Substitutions in a nanobody designed against a DUF1540 protein

The target, a DUF1540 domain-containing protein from Bacillota: MAELTCSVNTCASHNGGYCCRNSIKIDGHSAVMKDQTFCGSFQQKTGGAVNAACGSTPNPHMEIRCSASHCAHNQGGHCSAENVTVSGGSVTEMTETICDSFEAR

The starting binder, a nanobody: QVQLVESGGGLVQPGGSLRLSCAASGFTFSSYAMNWYRQVPGQGLEWVTSIFTKGRTRYADSVKGRFTVSRDNPKSTVSLQMNSLKPEDTGVYYCMARDARNGDSLHWGQGTQVTVSS

Modelled complex:
């Protein structure tokens, strides 16, 4: 379980700097740098049906699955970092998102 | 077959400018985010800039304000305008294409040498 901070305000699961999902996946199995990572759980907000899971309570602690095997925090496909930051801002595609906590082994 | 071919490298004095080009073939160019990386002597590979499918750009802090990336989808090319070059910018510059739809499909070019020296 990790604390997740997320600046991707165009994501359907984003609320107030955090993510409302119970788990996310960070992708980028070939990544050797953080800019080659992305949040694979990103879904762009659409007008009528956003954040249904966020409507009740946000999850302050996350299970973070990770395919970026070159990250020092990746332990068996899970993130071992205590605090994880996902950045991107007002993006429209998932590959514009970045795991800022990526550290190359 | 996928090909990325960089060109435009060379020797330039500090403060000078170069324009790199990357010609792409063998894939749907407009569906790929395009990236520039560089291999700096004595260091590992460094991300320089990205341009996404709709034209949004990002830059490494070390090049922001000096470098400008652009893409021409009809010509399947991405370009990197490098101004105010410093000796620290010396390296082999690589073009990389990443499929915006799945994110894990990566293609690399062969690189072009940029040398900034007086």
């Amino acid at each position: 379980m990790a604390e997740l901070t997320c600046s991707v305000n165009t994501c359907a699961s984003h609320n107030g700097g955090y993510c409302c999902r119970n788990s996310i996946k960070i992708d980028g199995h070939s990544a050797v740098m953080k800019d080659q990572t992305f949040c694979g759980s990103f879904q762009q907000k659409t007008g009528g049906a956003v954040n249904a899971a966020c409507g009740s309570t946000p999850n302050p602690h996350m299970e973070i699955r990770c395919s970026a095997s070159h990250c020092a925090h990746n332990q068996g496909g899970h993130c071992s970092a205590e605090n994880v930051t996902v950045s991107g801002g007002s993006v429209t595609e998932m590959t514009e998102t970045i795991c800022d906590s990526f550290e190359a082994r | 077959q996928v090909q990325l071919v960089e060109s435009g490298g060379g020797l330039v004095q500090p403060g000078g400018s170069l324009r790199l080009s990357c010609a792409a073939s063998g894939f749907t160019f407009s569906s790929y985010a395009m990236n520039w990386y560089r291999q700096v002597p004595g260091q590992g590979l460094e991300w320089v800039t990205s341009i996404f499918t709709k034209g949004r750009t990002r830059y490494a802090d070390s090049v922001k304000g000096r470098f400008t990336v652009s893409r021409d989808n009809p010509k399947s090319t991405v370009s990197l305008q490098m101004n105010s070059l410093k000796p620290e910018d010396t390296g082999v510059y690589y073009c990389m294409a990443r499929d915006a739809r799945n994110g894990d499909s990566l293609h690399w070019g062969q690189g072009t040498q940029v040398t900034v020296s007086s």

The site spans target loops within residues 27–38 and 88–93, the helical residues M94, T95 and E96, and S67 and I98. Numbering is sequential along each chain, not by an antibody scheme, and all substitutions are in the binder. Structures and effects on binding are computed, not measured. The starting design, which cannot be placed reliably on the target, is the initial running best, and each design is built on and compared with the running best.

Variant R98H with L106F, both in CDR3, shows a predicted loss in affinity. Neither it nor its parent has a reliable bound structure, so contacts offer no explanation.

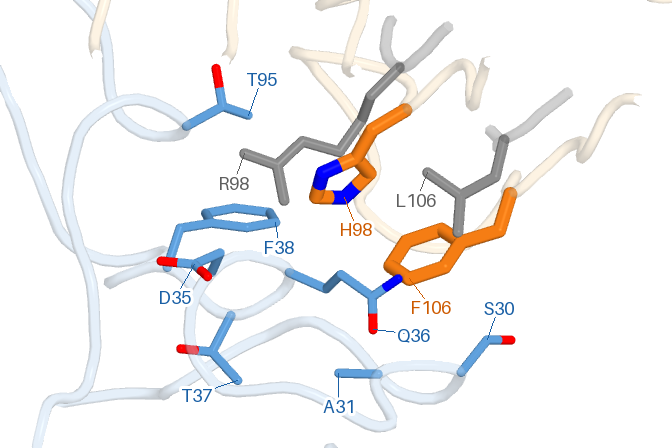
R98H and L106F near target S30, Q36, F38 and T95, with old side chains gray, new ones orange and target residues blue. The close-ups each come from a single predicted structure, whose polar contacts are dashed; only those that persist from model to model count as bonds in the text.

With R56N in CDR2 and G103M in CDR3 introduced, predicted affinity falls. The design loses a positive charge and a flexible glycine, but its placement is too uncertain to blame either.

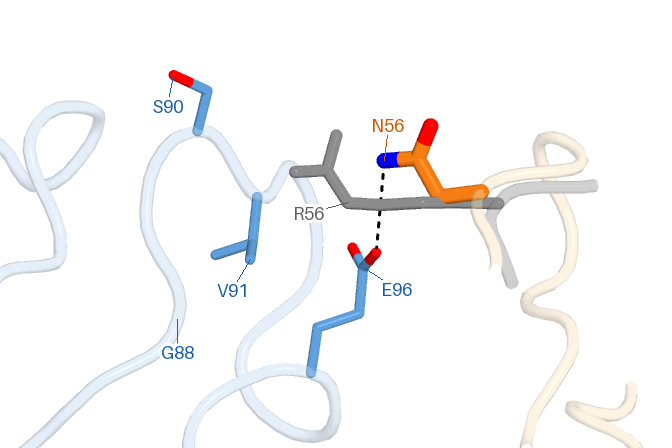
R56N near target G88, S90, V91 and E96.

The D104G variant is expected to be better able to bind, and becomes the running best. A defined complex now emerges, with G104 only brushing target H29 and F38. Removing the acidic side chain may let CDR3 settle where its G103 forms backbone hydrogen bonds with target G28 and H29.

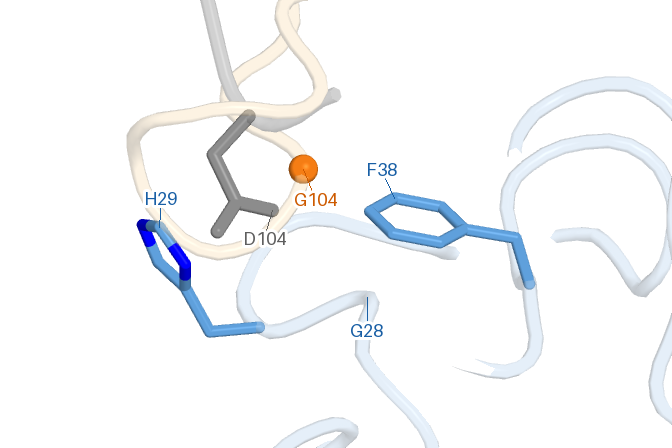
D104G near target G28, H29 and F38.

For the F52L variant, predicted affinity declines sharply. F52 in CDR2 lies against target T95 and E96, and with leucine the binding mode becomes uncertain. Hydrophobicity alone seems insufficient here, and the broad aromatic face probably suits the helix better.

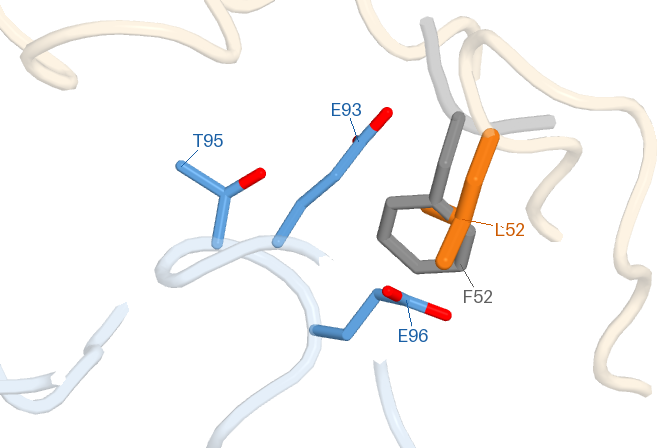
F52L near target E93, T95 and E96.

According to the model, R56A with A100F decreases binding, leaving no dependable complex. Alanine cannot keep the salt bridge from R56 to target E96, and phenylalanine may crowd the spot where A100 meets target F38 and M94. Either could be responsible.

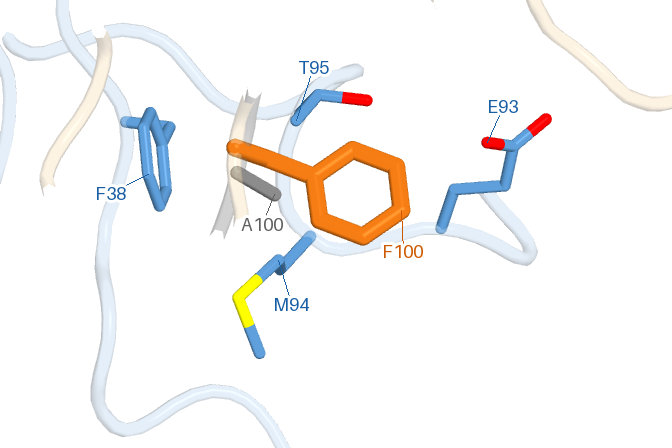
A100F near target F38, E93, M94 and T95.

Variant R56K with G103D shows essentially no change in predicted affinity and is not kept. Lysine retains the salt bridge to target E96 and adds a hydrogen bond to the target S90 backbone. D103 preserves the backbone bonds to target G28 and H29 and pairs with target K25, but approaches the like charge of target D27. These effects may cancel.

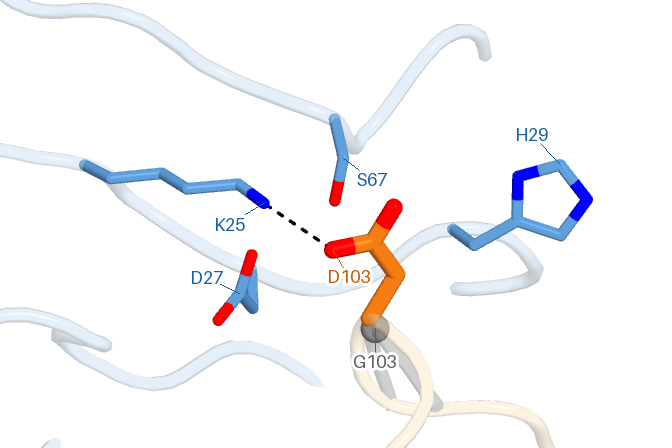
G103D near target K25, D27, H29 and S67.

With R98G and N102K introduced, predicted affinity falls steeply and the placement becomes unreliable. R98 hydrogen-bonds to the backbone of target D35 and T95 and rests against target Q36 and T95, whereas N102 has no stable contact. Emptying position 98 is the likelier cause, though it is not isolated.

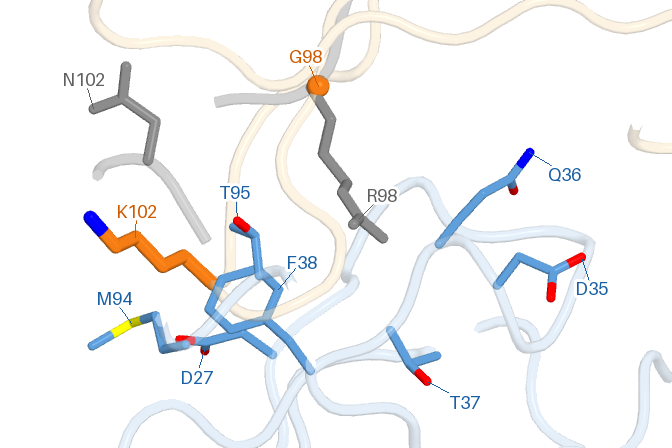
R98G and N102K, laid onto the earlier design's pose, near target D27, D35, Q36, F38 and T95.

The G104D and S105V variant is expected to be less able to bind. S105 has no persistent target contact to lose. Restoring the aspartate brings back the uncertain placement of the starting design, consistent with a preference for glycine at 104.

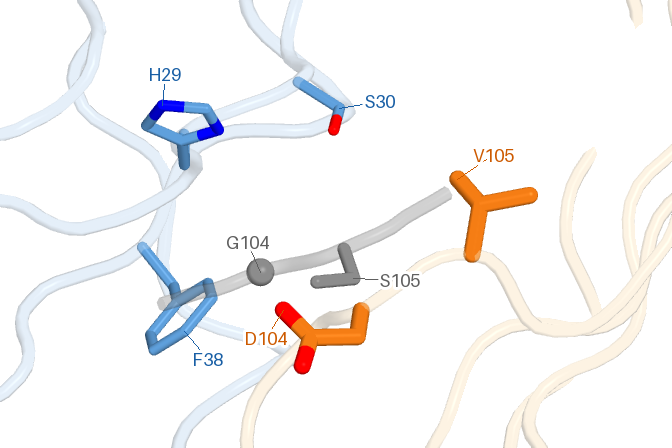
G104D and S105V near target H29, S30 and F38.

For R56T with G104Y, predicted affinity declines sharply, and no clear complex remains. Threonine cannot form the salt bridge to target E96, while tyrosine adds a large ring where glycine grazes target H29 and F38.

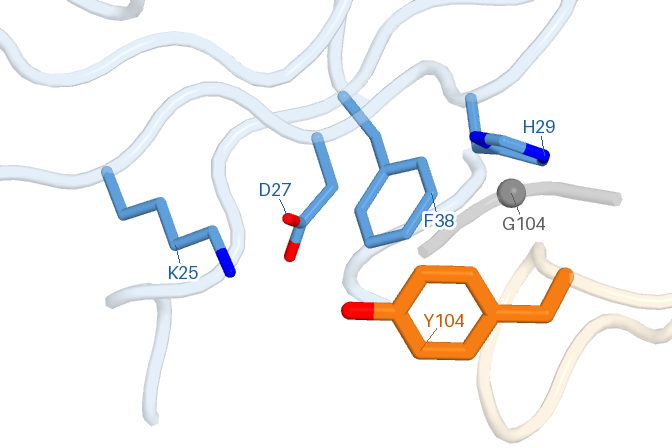
G104Y near target K25, D27, H29 and F38.

According to the model, R56K with G104N decreases binding and leaves the placement in doubt. Lysine reached target E96 in an earlier design, so suspicion falls on the loss of glycine, even to a neutral residue.

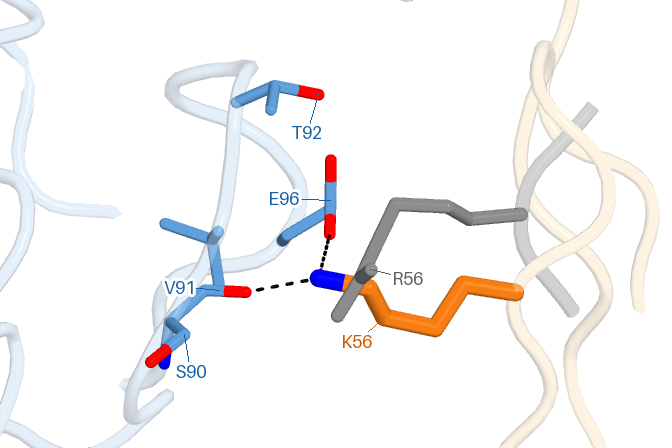
R56K near target S90, V91, T92 and E96.

Variant R56Q with S105F shows a predicted loss in affinity, without a trustworthy bound structure. Glutamine is polar but lacks the charge that complements target E96. The ring added at 105 may also contribute.

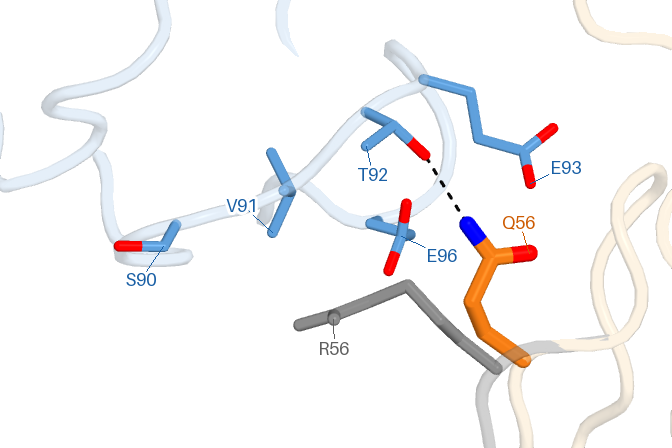
R56Q near target S90, E93 and E96.

With F52K and R56Q introduced, predicted affinity falls steeply and the binding mode is unresolved. CDR2 gives up both its ring against target T95 and E96 and the salt bridge from 56. A positive charge at 52 apparently does not compensate.

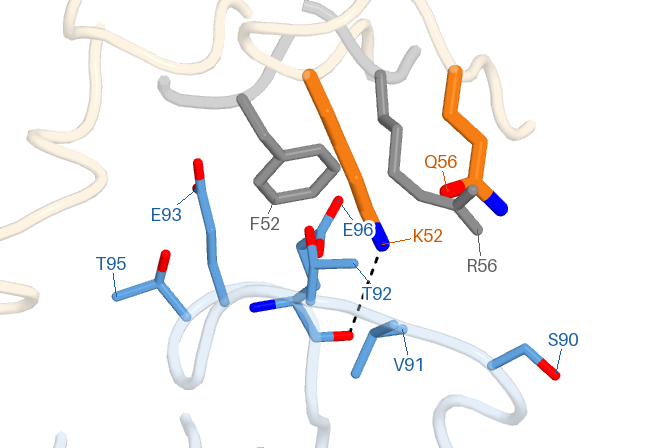
F52K and R56Q near target S90, E93, T95 and E96.

The R98S and G103S variant is expected to be much less able to bind, and cannot be placed reliably. Serine is probably too short to span target Q36 and T95 as R98 does. Position 103 kept its backbone bonds as aspartate, which points tentatively to 98.

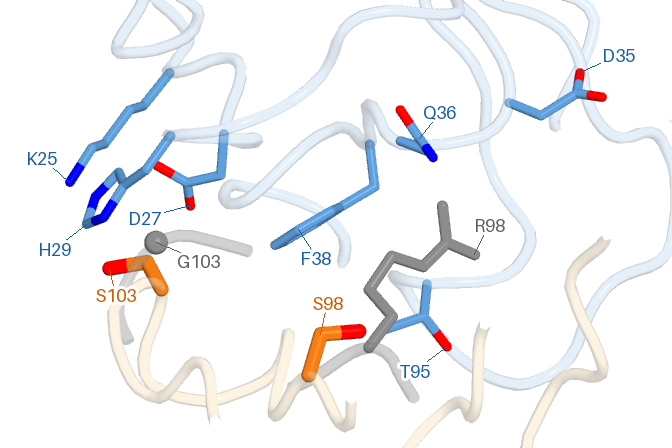
G103S and R98S near target D27, H29, Q36, F38 and T95.

For R98F with L106I, predicted affinity improves greatly, giving a new running best. F98 gives up arginine's hydrogen bonds but keeps the packing with target Q36 and T95 and extends it to target F38, suggesting that this patch suits an aromatic ring. I106 meets target S30 and Q36 as leucine did, and G104 gains a backbone hydrogen bond to target H29. The two substitutions share the credit.

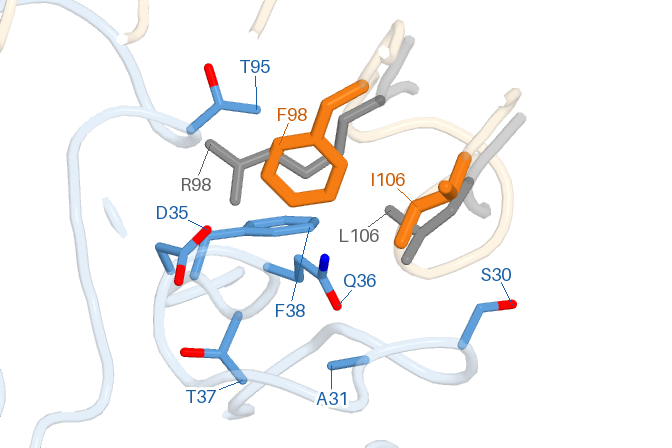
R98F and L106I near target S30, Q36, F38 and T95.

According to the model, T53D with F98L strongly decreases binding. T53 in CDR2 hydrogen-bonds to target E93, whereas aspartate loses those bonds and sets like charges together. L98 still touches target F38 and T95 but not Q36. G103 and G104 each lose a backbone bond to target H29, and new contacts from S105 to target H29 and R56 to target E96 appear not to compensate.

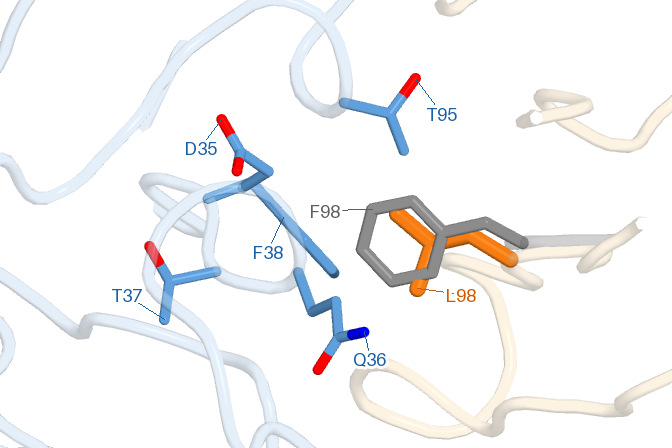
F98L near target Q36, F38 and T95.

Variant R56K with D99S shows a predicted gain in affinity and becomes the running best. K56 holds the target S90 backbone and E96 as arginine does. S99 lightly touches target F38 as well as T95, which aspartate also grazed, while F52 loses contact with target T95. The contacts do not clearly explain the gain, though shedding a negative charge may help at this acidic site.

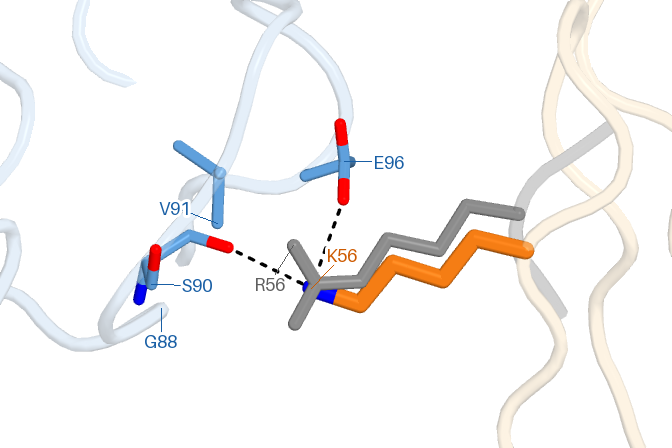
R56K near target G88, S90, V91 and E96.

With S99I and G104S introduced, predicted affinity falls steeply and the complex becomes uncertain. Both residues only skim the target, 99 at F38 and T95 and 104 at H29 and F38, so larger side chains may disturb the shape of CDR3.

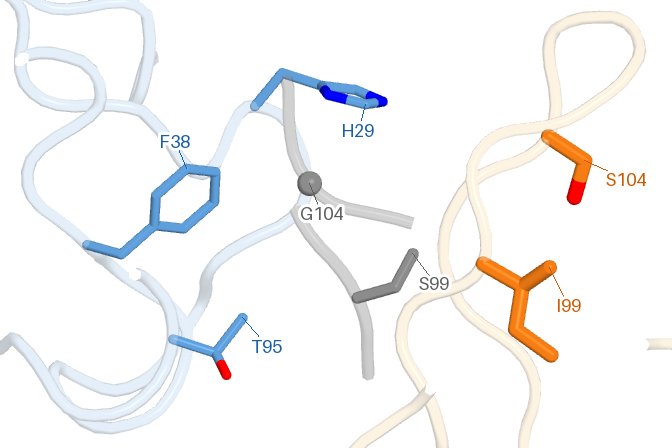
G104S and S99I, laid onto the earlier design's pose, near target H29, F38 and T95.

The F52Q and K56R variant is expected to be less able to bind. Q52 keeps contact with target E96, adds target E93 and hydrogen-bonds to target T95, while R56 matches lysine's contacts. Binder R58, however, no longer lies against target E96. The added polar contact may not repay the loss of the ring, although the change at 56 could also matter.

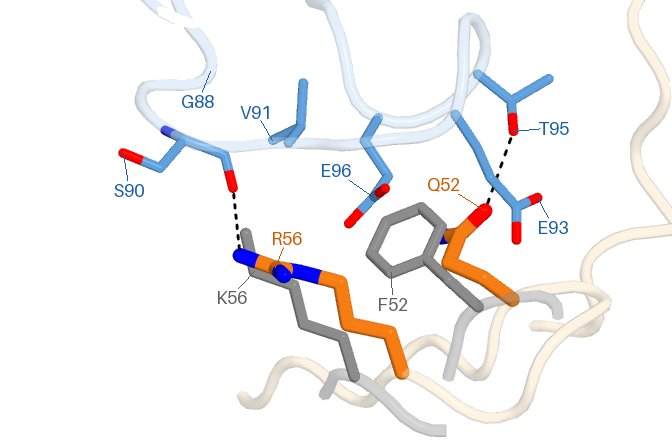
K56R and F52Q near target S90, E93, T95 and E96.

The best design overall carries R56K, R98F, D99S, D104G and L106I. Its predicted binding is far better than that of the starting design, with moderate confidence in the interface.

Its sequence: QVQLVESGGGLVQPGGSLRLSCAASGFTFSSYAMNWYRQVPGQGLEWVTSIFTKGKTRYADSVKGRFTVSRDNPKSTVSLQMNSLKPEDTGVYYCMAFSARNGGSIHWGQGTQVTVSS

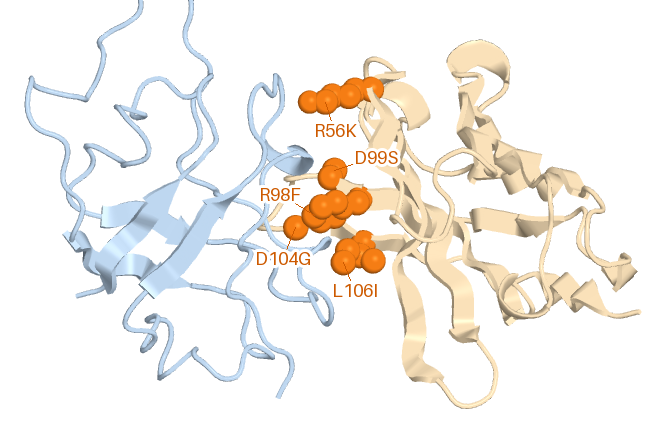
The final complex, with the target pale blue, the binder pale orange and side chains that differ from the start as orange spheres.

In CDR3, the predictions favor phenylalanine at 98 against target Q36, F38 and T95, isoleucine at 106 against target S30 and Q36, and small residues at 99 and 100. Glycine is preferred at 104, next to the G103 backbone that bonds to target G28 and H29. In CDR2, they favor phenylalanine at 52, threonine at 53 to hydrogen-bond with target E93, and lysine or arginine at 56 to pair with target E96. Several unvaried binder residues complete the interface: R58 bonds to the backbone of target G88 and E96, while M96 and framework residues Y37, L45 and W47 together cover target M33, D35 and Q36.

The predictions argue against any side chain at 104, a small residue at 98, bulk at 99 or 100, a neutral residue at 56, an acid facing target E93, and loss of the ring at 52. Only D104G and F52L are tested alone, so the other preferences are inferred from paired substitutions.